# Side-chain swaps in a minibinder against UPF0235 protein BDK89_1809

The target was UPF0235 protein BDK89_1809 from Actinomycetota.

Target sequence: MARLVVRVRPGARRSGFTGWYGDHPKLAVAAPPVDGAANDECVRVIATTFGVRPRDVRLVIGAASRTKHFEIDGVDDAEVADALDRLIGAG

Starting binder sequence: GEKKALFEEAYKLMKAYYDANGDKENDEIEDIFWEIVEAYDDPGKSVADLKKLLAKLKKAVKKN

Backbone model:
Amino acid sequence: MARLVVRVRPGARRSGFTGWYGDHPKLAVAAPPVDGAANDECVRVIATTFGVRPRDVRLVIGAASRTKHFEIDGVDDAEVADALDRLIGAG
Amino acid sequence: GEKKALFEEAYKLMKAYYDANGDKENDEIEDIFWEIVEAYDDPGKSVADLKKLLAKLKKAVKKN
Repeated sequence: MARLVVRVRPGARRSGFTGWYGDHPKLAVAAPPVDGAANDECVRVIATTFGVRPRDVRLVIGAASRTKHFEIDGVDDAEVADALDRLIGAG
Repeated sequence: GEKKALFEEAYKLMKAYYDANGDKENDEIEDIFWEIVEAYDDPGKSVADLKKLLAKLKKAVKKN
């Protein structure tokens, strides 16, 4: 199980990890921040990025916050950090 | 309601900004938009509160 804290950019044209805000990766989502749509899009992007199922990704803190905390089953913290370094560079 | 319509207008402005600028990040614009998101979800924020924030967003989007 890995832990991931992201800073969310809702309303983008394309979803994906785009850079760093301090120690937290920035996550653009092509979804409005209403009715859980942005949260669902975060789950989808995280699952795709780290090769897990959406059910393996849980939003645990920050449902209504720009900074969101996720738990990810099927990967560890080192695997997540390595993947982010490859995608957007070391933080 | 009117809060929802104001929020939808704000979201449309954000999409138009990103369409014109290729998803280019702008901290000022994004911070104002996030204030609108928070105000929309906050039952203690009024239609007048959203109108004020939307005007701020329009100004920021229009020029710098």

All structures and binding outcomes described here were computational predictions, with none measured experimentally.

## D31Y and W34Y

In the starting binder, D31 formed a salt bridge with target R66, and W34 lay against target P10, S65 and R66. Swapping both for tyrosine was predicted to impair binding, so the starting design remained the current lead. The mutant could not be placed reliably, and neither swap could be blamed individually.

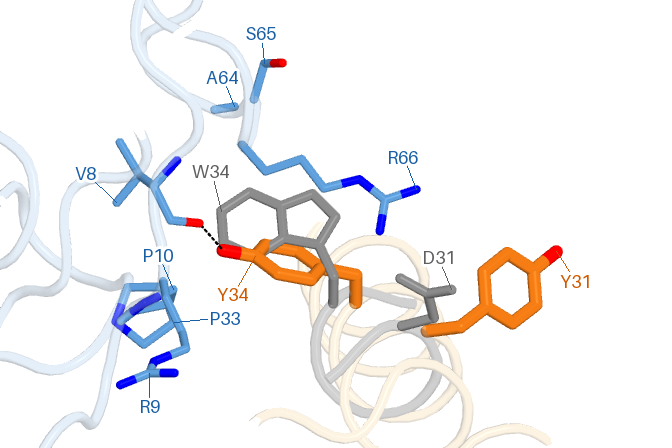
Binder swaps D31Y and W34Y near target P10, S65 and R66, with old side chains gray, new ones orange and target residues blue. Throughout, dashed lines are the polar contacts of just the one model drawn; the text counts only contacts that most of the models share.

## D23Y and E25N

In the binder's loop, D23 engaged target R9, A12, R13 and R14, while E25 paired with target R9 and K26 and hydrogen-bonded to T18. The mutant ranked lower and gave no dependable pose. Removing two carboxylates from a basic patch probably cost favorable charge pairing.

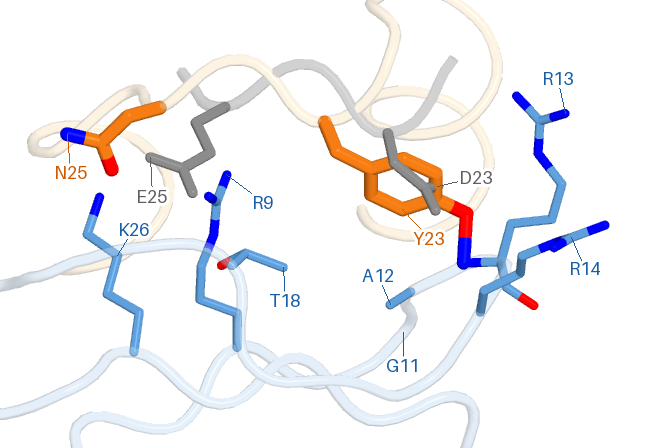
D23Y and E25N beside target R9, R13, R14 and K26.

## Y11W and E25D

Binder Y11, in the first helix, rested on target G11, A31, P32 and P33, and E25 bridged target R9 and K26. Together the swaps were expected to enhance affinity, and the mutant became the current lead. W11 reached target P10 in place of A31, D25 kept the K26 salt bridge, and binder D27 gained target R7 and Y21. The broader indole may have suited the prolines, although its effect was not isolated.

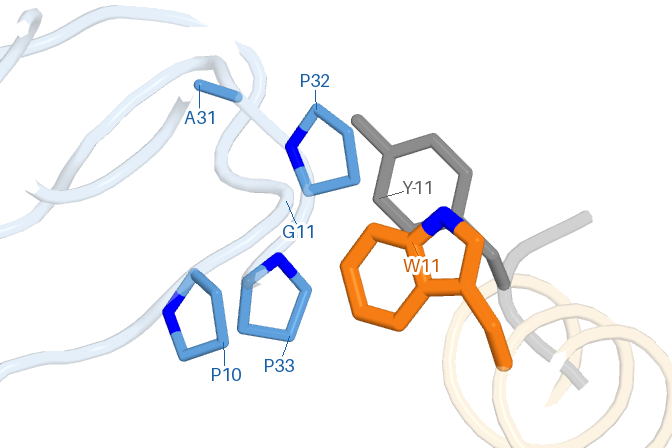
Y11W with target P10, G11, A31, P32 and P33.

## Y18L and E30K

Binder Y18 leaned on target R9, and E30, in the second helix, paired with target R7 and R66. This mutant ranked far lower, with no credible placement. Lysine was plausibly repelled by the arginines, and losing the ring at binder position 18 may have added to the cost.

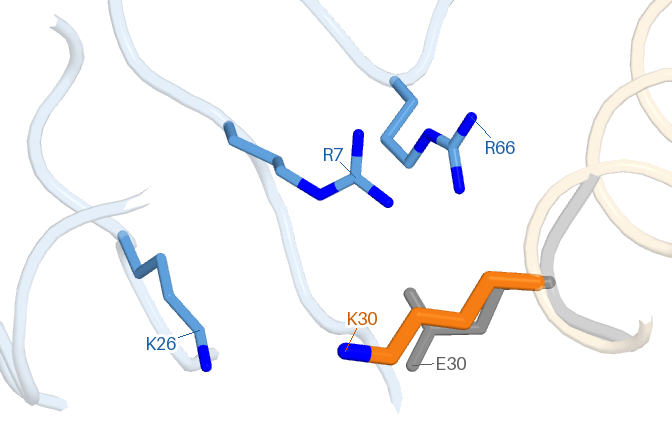
E30K, overlaid on the earlier design's pose, near target R7, K26 and R66.

## F7V and D31Y

Binder F7 covered target P33 and V34, while D31 paired with target R66. The swaps were predicted to be harmless but brought no gain and were not kept. V7 retained both hydrophobic contacts, whereas Y31 only grazed R66. New contacts from binder K4 to target V34 and D35 may have compensated.

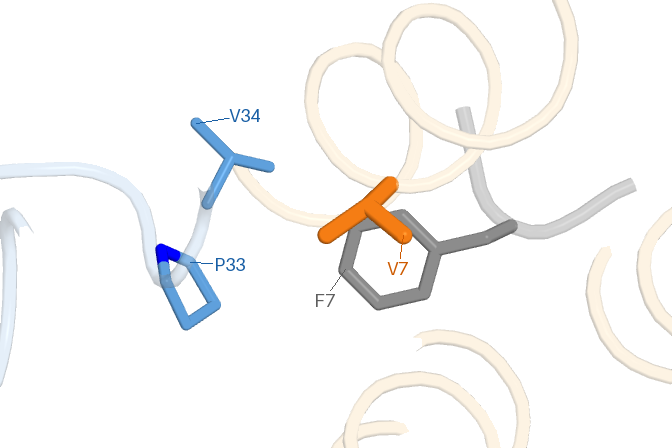
F7V beside target P33 and V34.

## E30R and D41P

Binder E30 formed salt bridges with target R7 and R66, and D41 touched target A64. A large reduction in affinity was expected for this mutant, and its pose was uncertain. Charge reversal beside arginines and a proline within the second helix were both plausible causes.

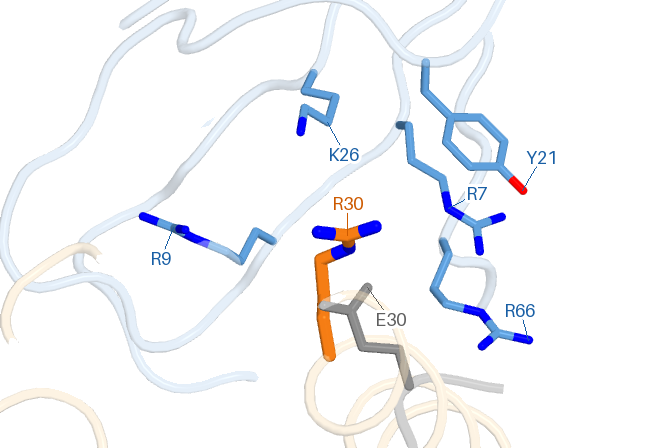
E30R among target R7, R9, K26 and R66.

## Y18F

Binder Y18, in the first helix, lay against target R9. Removing its hydroxyl was predicted to improve binding, making this mutant the current lead. F18 stayed on R9, but the pose shifted: binder W11, M14 and K15 gained target A31, P10 and G11, respectively, while D27 and E30 each lost a salt bridge. The less polar ring may have let the first helix settle more snugly.

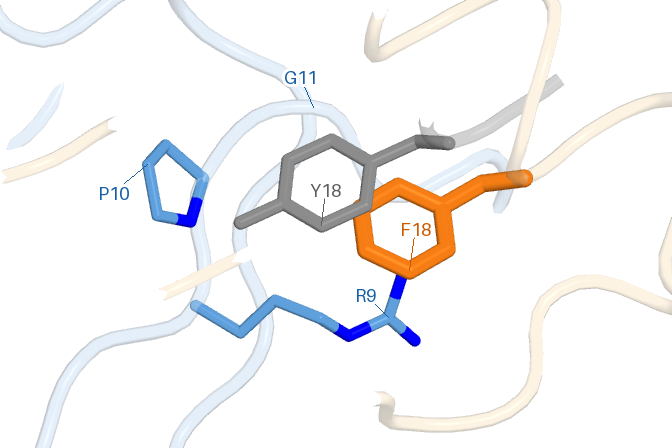
Y18F with target R9, P10 and G11.

## K24R

K24, in the binder's loop, made only glancing contact with target R9. Arginine here was expected to hurt. R24 formed a backbone hydrogen bond to R9, but binder M14 lost target P10, which may have outweighed that gain.

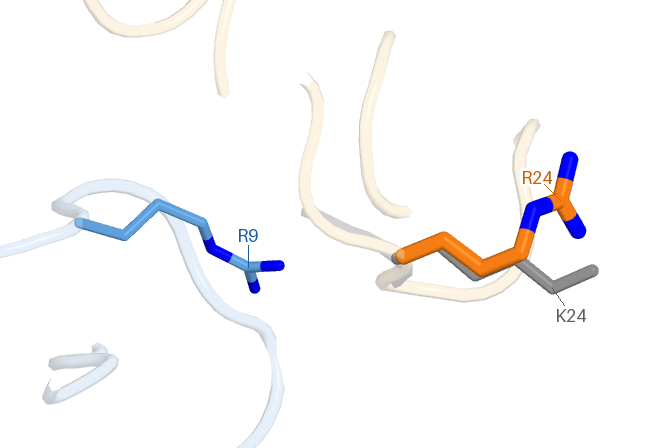
K24R next to target R9.

## F18V and D23L

Binder F18 and D23 both contacted target R9, with D23 also reaching A12, R13 and R14. The mutant ranked below the current lead. V18 moved to target G11, and L23 kept the backbone bond to R9 and touched target T18. The lost ring packing and carboxylate contacts probably mattered more than the salt bridges gained by binder E30.

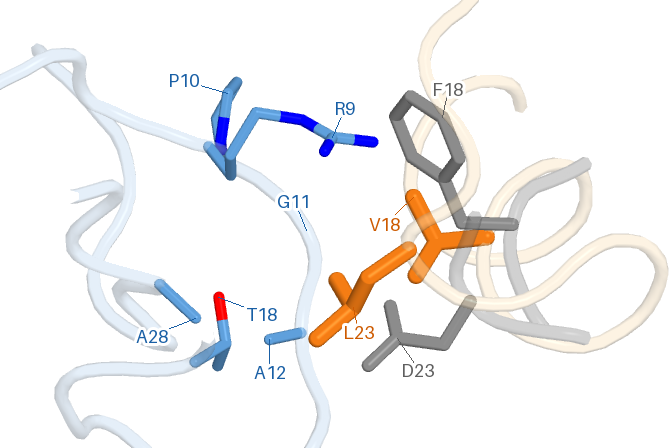
F18V and D23L near target R9, G11 and T18, with the old binder overlaid on the new pose.

## W34D and V37Q

Binder W34 nestled among target V8, P10, P33, S65 and R66 and hydrogen-bonded to the V8 backbone, while binder V37 met P33. These swaps were predicted to be very harmful. No reliable complex emerged, possibly because polar side chains could not replace the hydrophobic cover over the prolines.

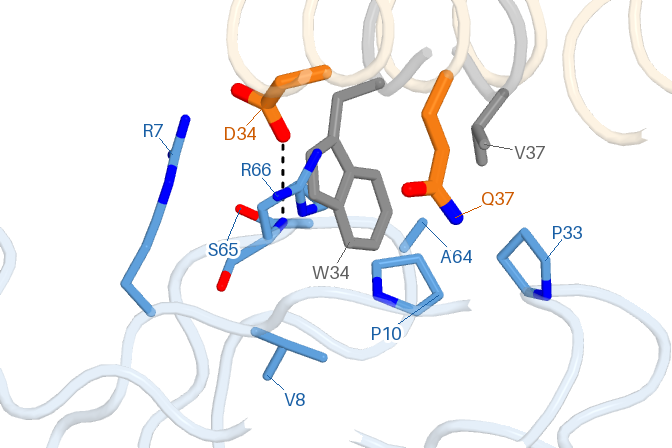
W34D and V37Q with target V8, P10, P33 and R66.

## M14F

Binder M14 rested on target P10. Phenylalanine left predicted binding essentially unchanged and was not adopted. F14 touched target R9 as well as P10, but binder D23 lost its backbone bond to R9 and its contact with A12, so gains and losses may have cancelled.

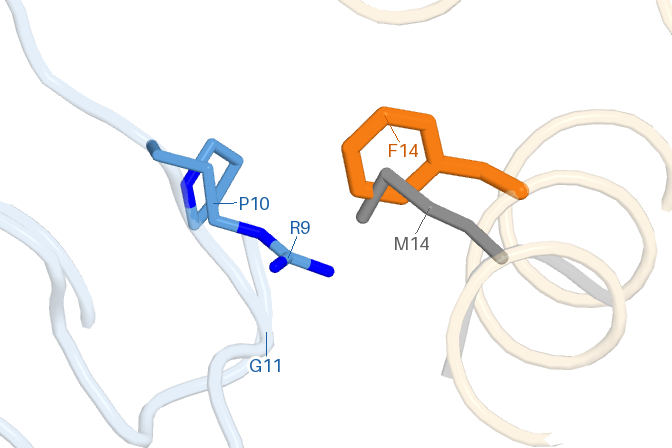
M14F beside target R9, P10 and G11.

## K24A and W34Y

Binder K24 scarcely reached target R9, whereas W34 spanned target V8, P10, P33, S65 and R66. The mutant ranked higher and became the current lead. A24 remained peripheral. Y34 exchanged P33 for target A64 and lost the V8 hydrogen bond, and binder D27 gained a salt bridge to R66. Removing a positive charge near R9 may have helped. W34Y had ranked lower alongside D31Y in the starting design, so its own contribution remained unclear.

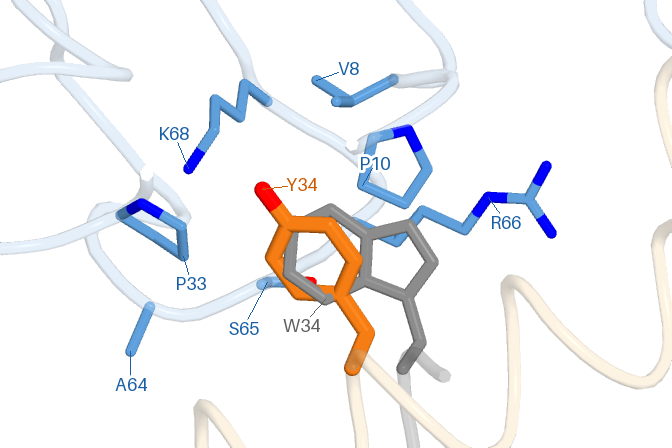
W34Y among target V8, P10, A64, S65 and R66.

## M14F and E30I

Binder M14 and E30 both touched target P10, and E30 now paired with target R9, K26 and R66. The combination was expected to reduce affinity. F14 kept P10, while I30 lay against R9 and R66 without salt bridges, the likely source of the penalty.

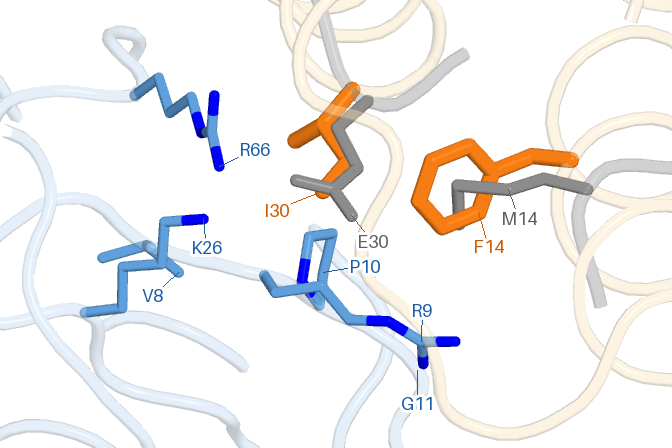
M14F and E30I near target R9, P10, K26 and R66.

## E30I

Binder E30, the partner of target R9, K26 and R66, was next swapped alone. Isoleucine was predicted to impair binding. It contacted only R66, and binder W11, M14 and K15 each lost a contact, suggesting that a bulky hydrophobic group fitted this charged site poorly.

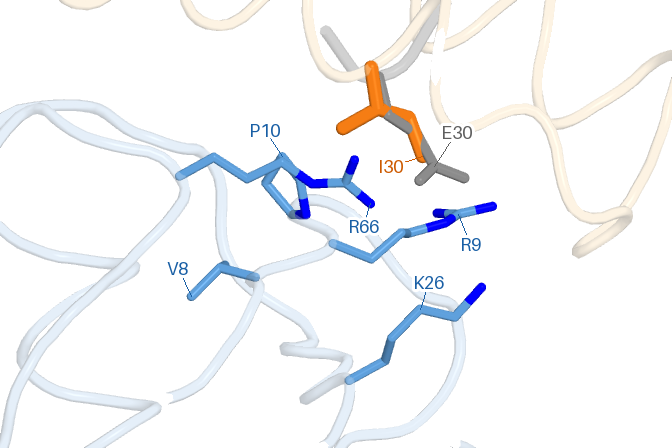
E30I with target R9, K26 and R66.

## K15L and E30T

Binder K15 sat against target G11, and E30 held its salt bridges to target R9, K26 and R66. The pair of swaps was predicted to be helpful and was carried into the current lead. L15 only brushed G11, T30 rested on R66, and binder D19 gained a salt bridge with target R13. Small, polar threonine may have been easier to accommodate than isoleucine, and removing lysine offset the lost negative charge, but neither swap was tested alone.

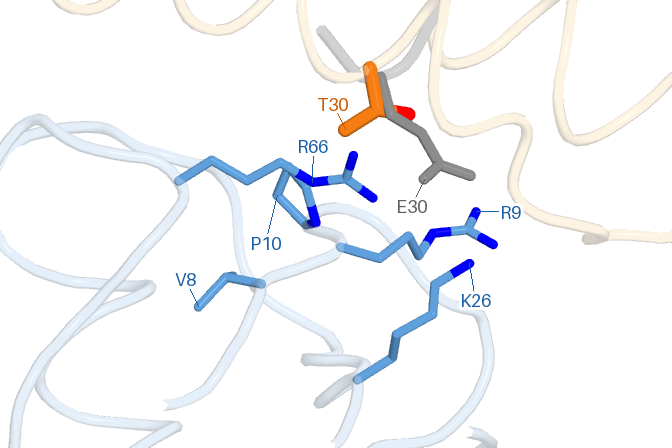
E30T near target R9, P10, K26 and R66.

## D23G

Binder D23 paired with target R9, touched A12 and R13, and hydrogen-bonded to the R13 backbone. The glycine mutant ranked lower. Only the backbone bond to R9 survived, which pointed to a role for the aspartate side chain, though added loop flexibility could also have contributed.

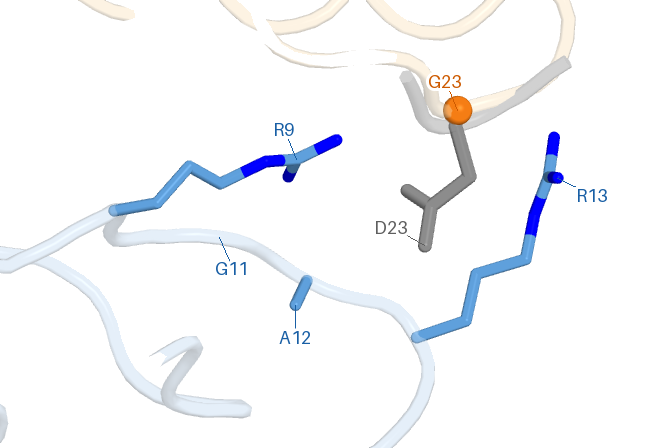
D23G beside target R9, A12 and R13.

## F18S and D23G

Binder F18 lay on target R9, while D23 linked target R9, A12 and R13. Swapping both was expected to reduce affinity sharply. S18 hydrogen-bonded to R9, and G23 kept only its backbone bond. The larger drop than with D23G alone suggested that serine was a poor substitute for aromatic packing.

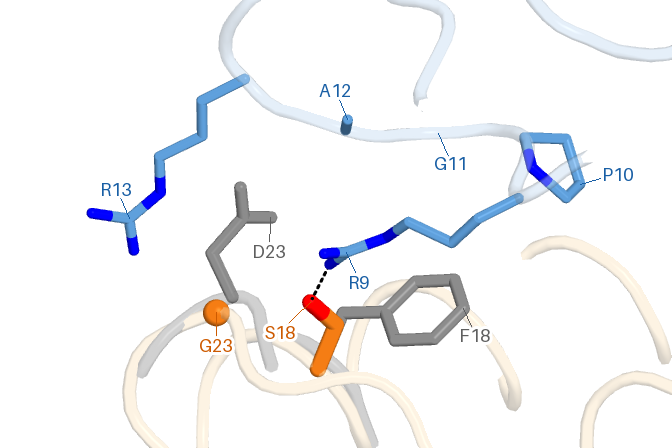
F18S and D23G with target R9, G11, A12 and R13.

## The resulting design and the target's preferences

The best design came from the K15L and E30T mutant and also carried Y11W, Y18F, K24A, E25D and W34Y. It ranked far above the starting binder, and its interface was predicted with confidence.

Final binder sequence: GEKKALFEEAWKLMLAYFDANGDADNDEITDIFYEIVEAYDDPGKSVADLKKLLAKLKKAVKKN

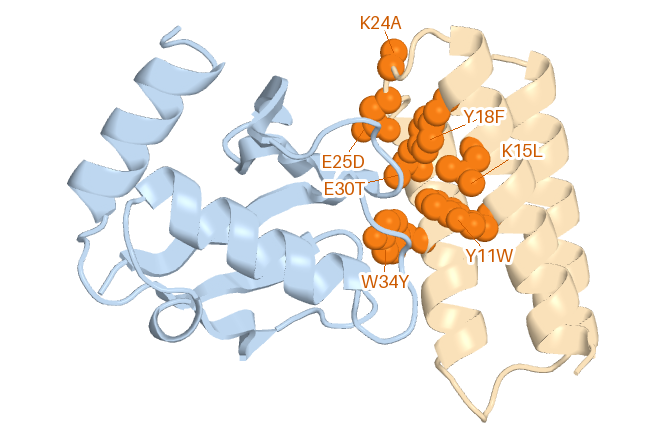
The final complex, with the target pale blue, the binder pale orange and side chains that differ from the start as orange spheres.

The predictions favored aromatic side chains at three binder positions: W11 across target P10, G11, P32 and P33, F18 against target R9, and Y34 against target P10, S65 and R66. Of these, only F18 was supported by a single swap. Binder F7, F33 and V37 added hydrophobic cover over target P33 and V34, with valine apparently tolerated at position 7.

They also favored acidic partners for the target's basic residues. Binder D23, paired with target R9, had the clearest support, while D19 met target R13, D25 and D27 met K26 and R66, and D31 met R7 and R66. Binder position 30 accepted glutamate or, alongside L15, threonine.

The predictions disfavored replacing binder D23 or placing isoleucine at position 30. On the evidence of paired swaps, they also argued against a positive charge at 30, a nonaromatic residue at 18, the combination of aspartate at 34 with glutamine at 37, and proline in the second helix.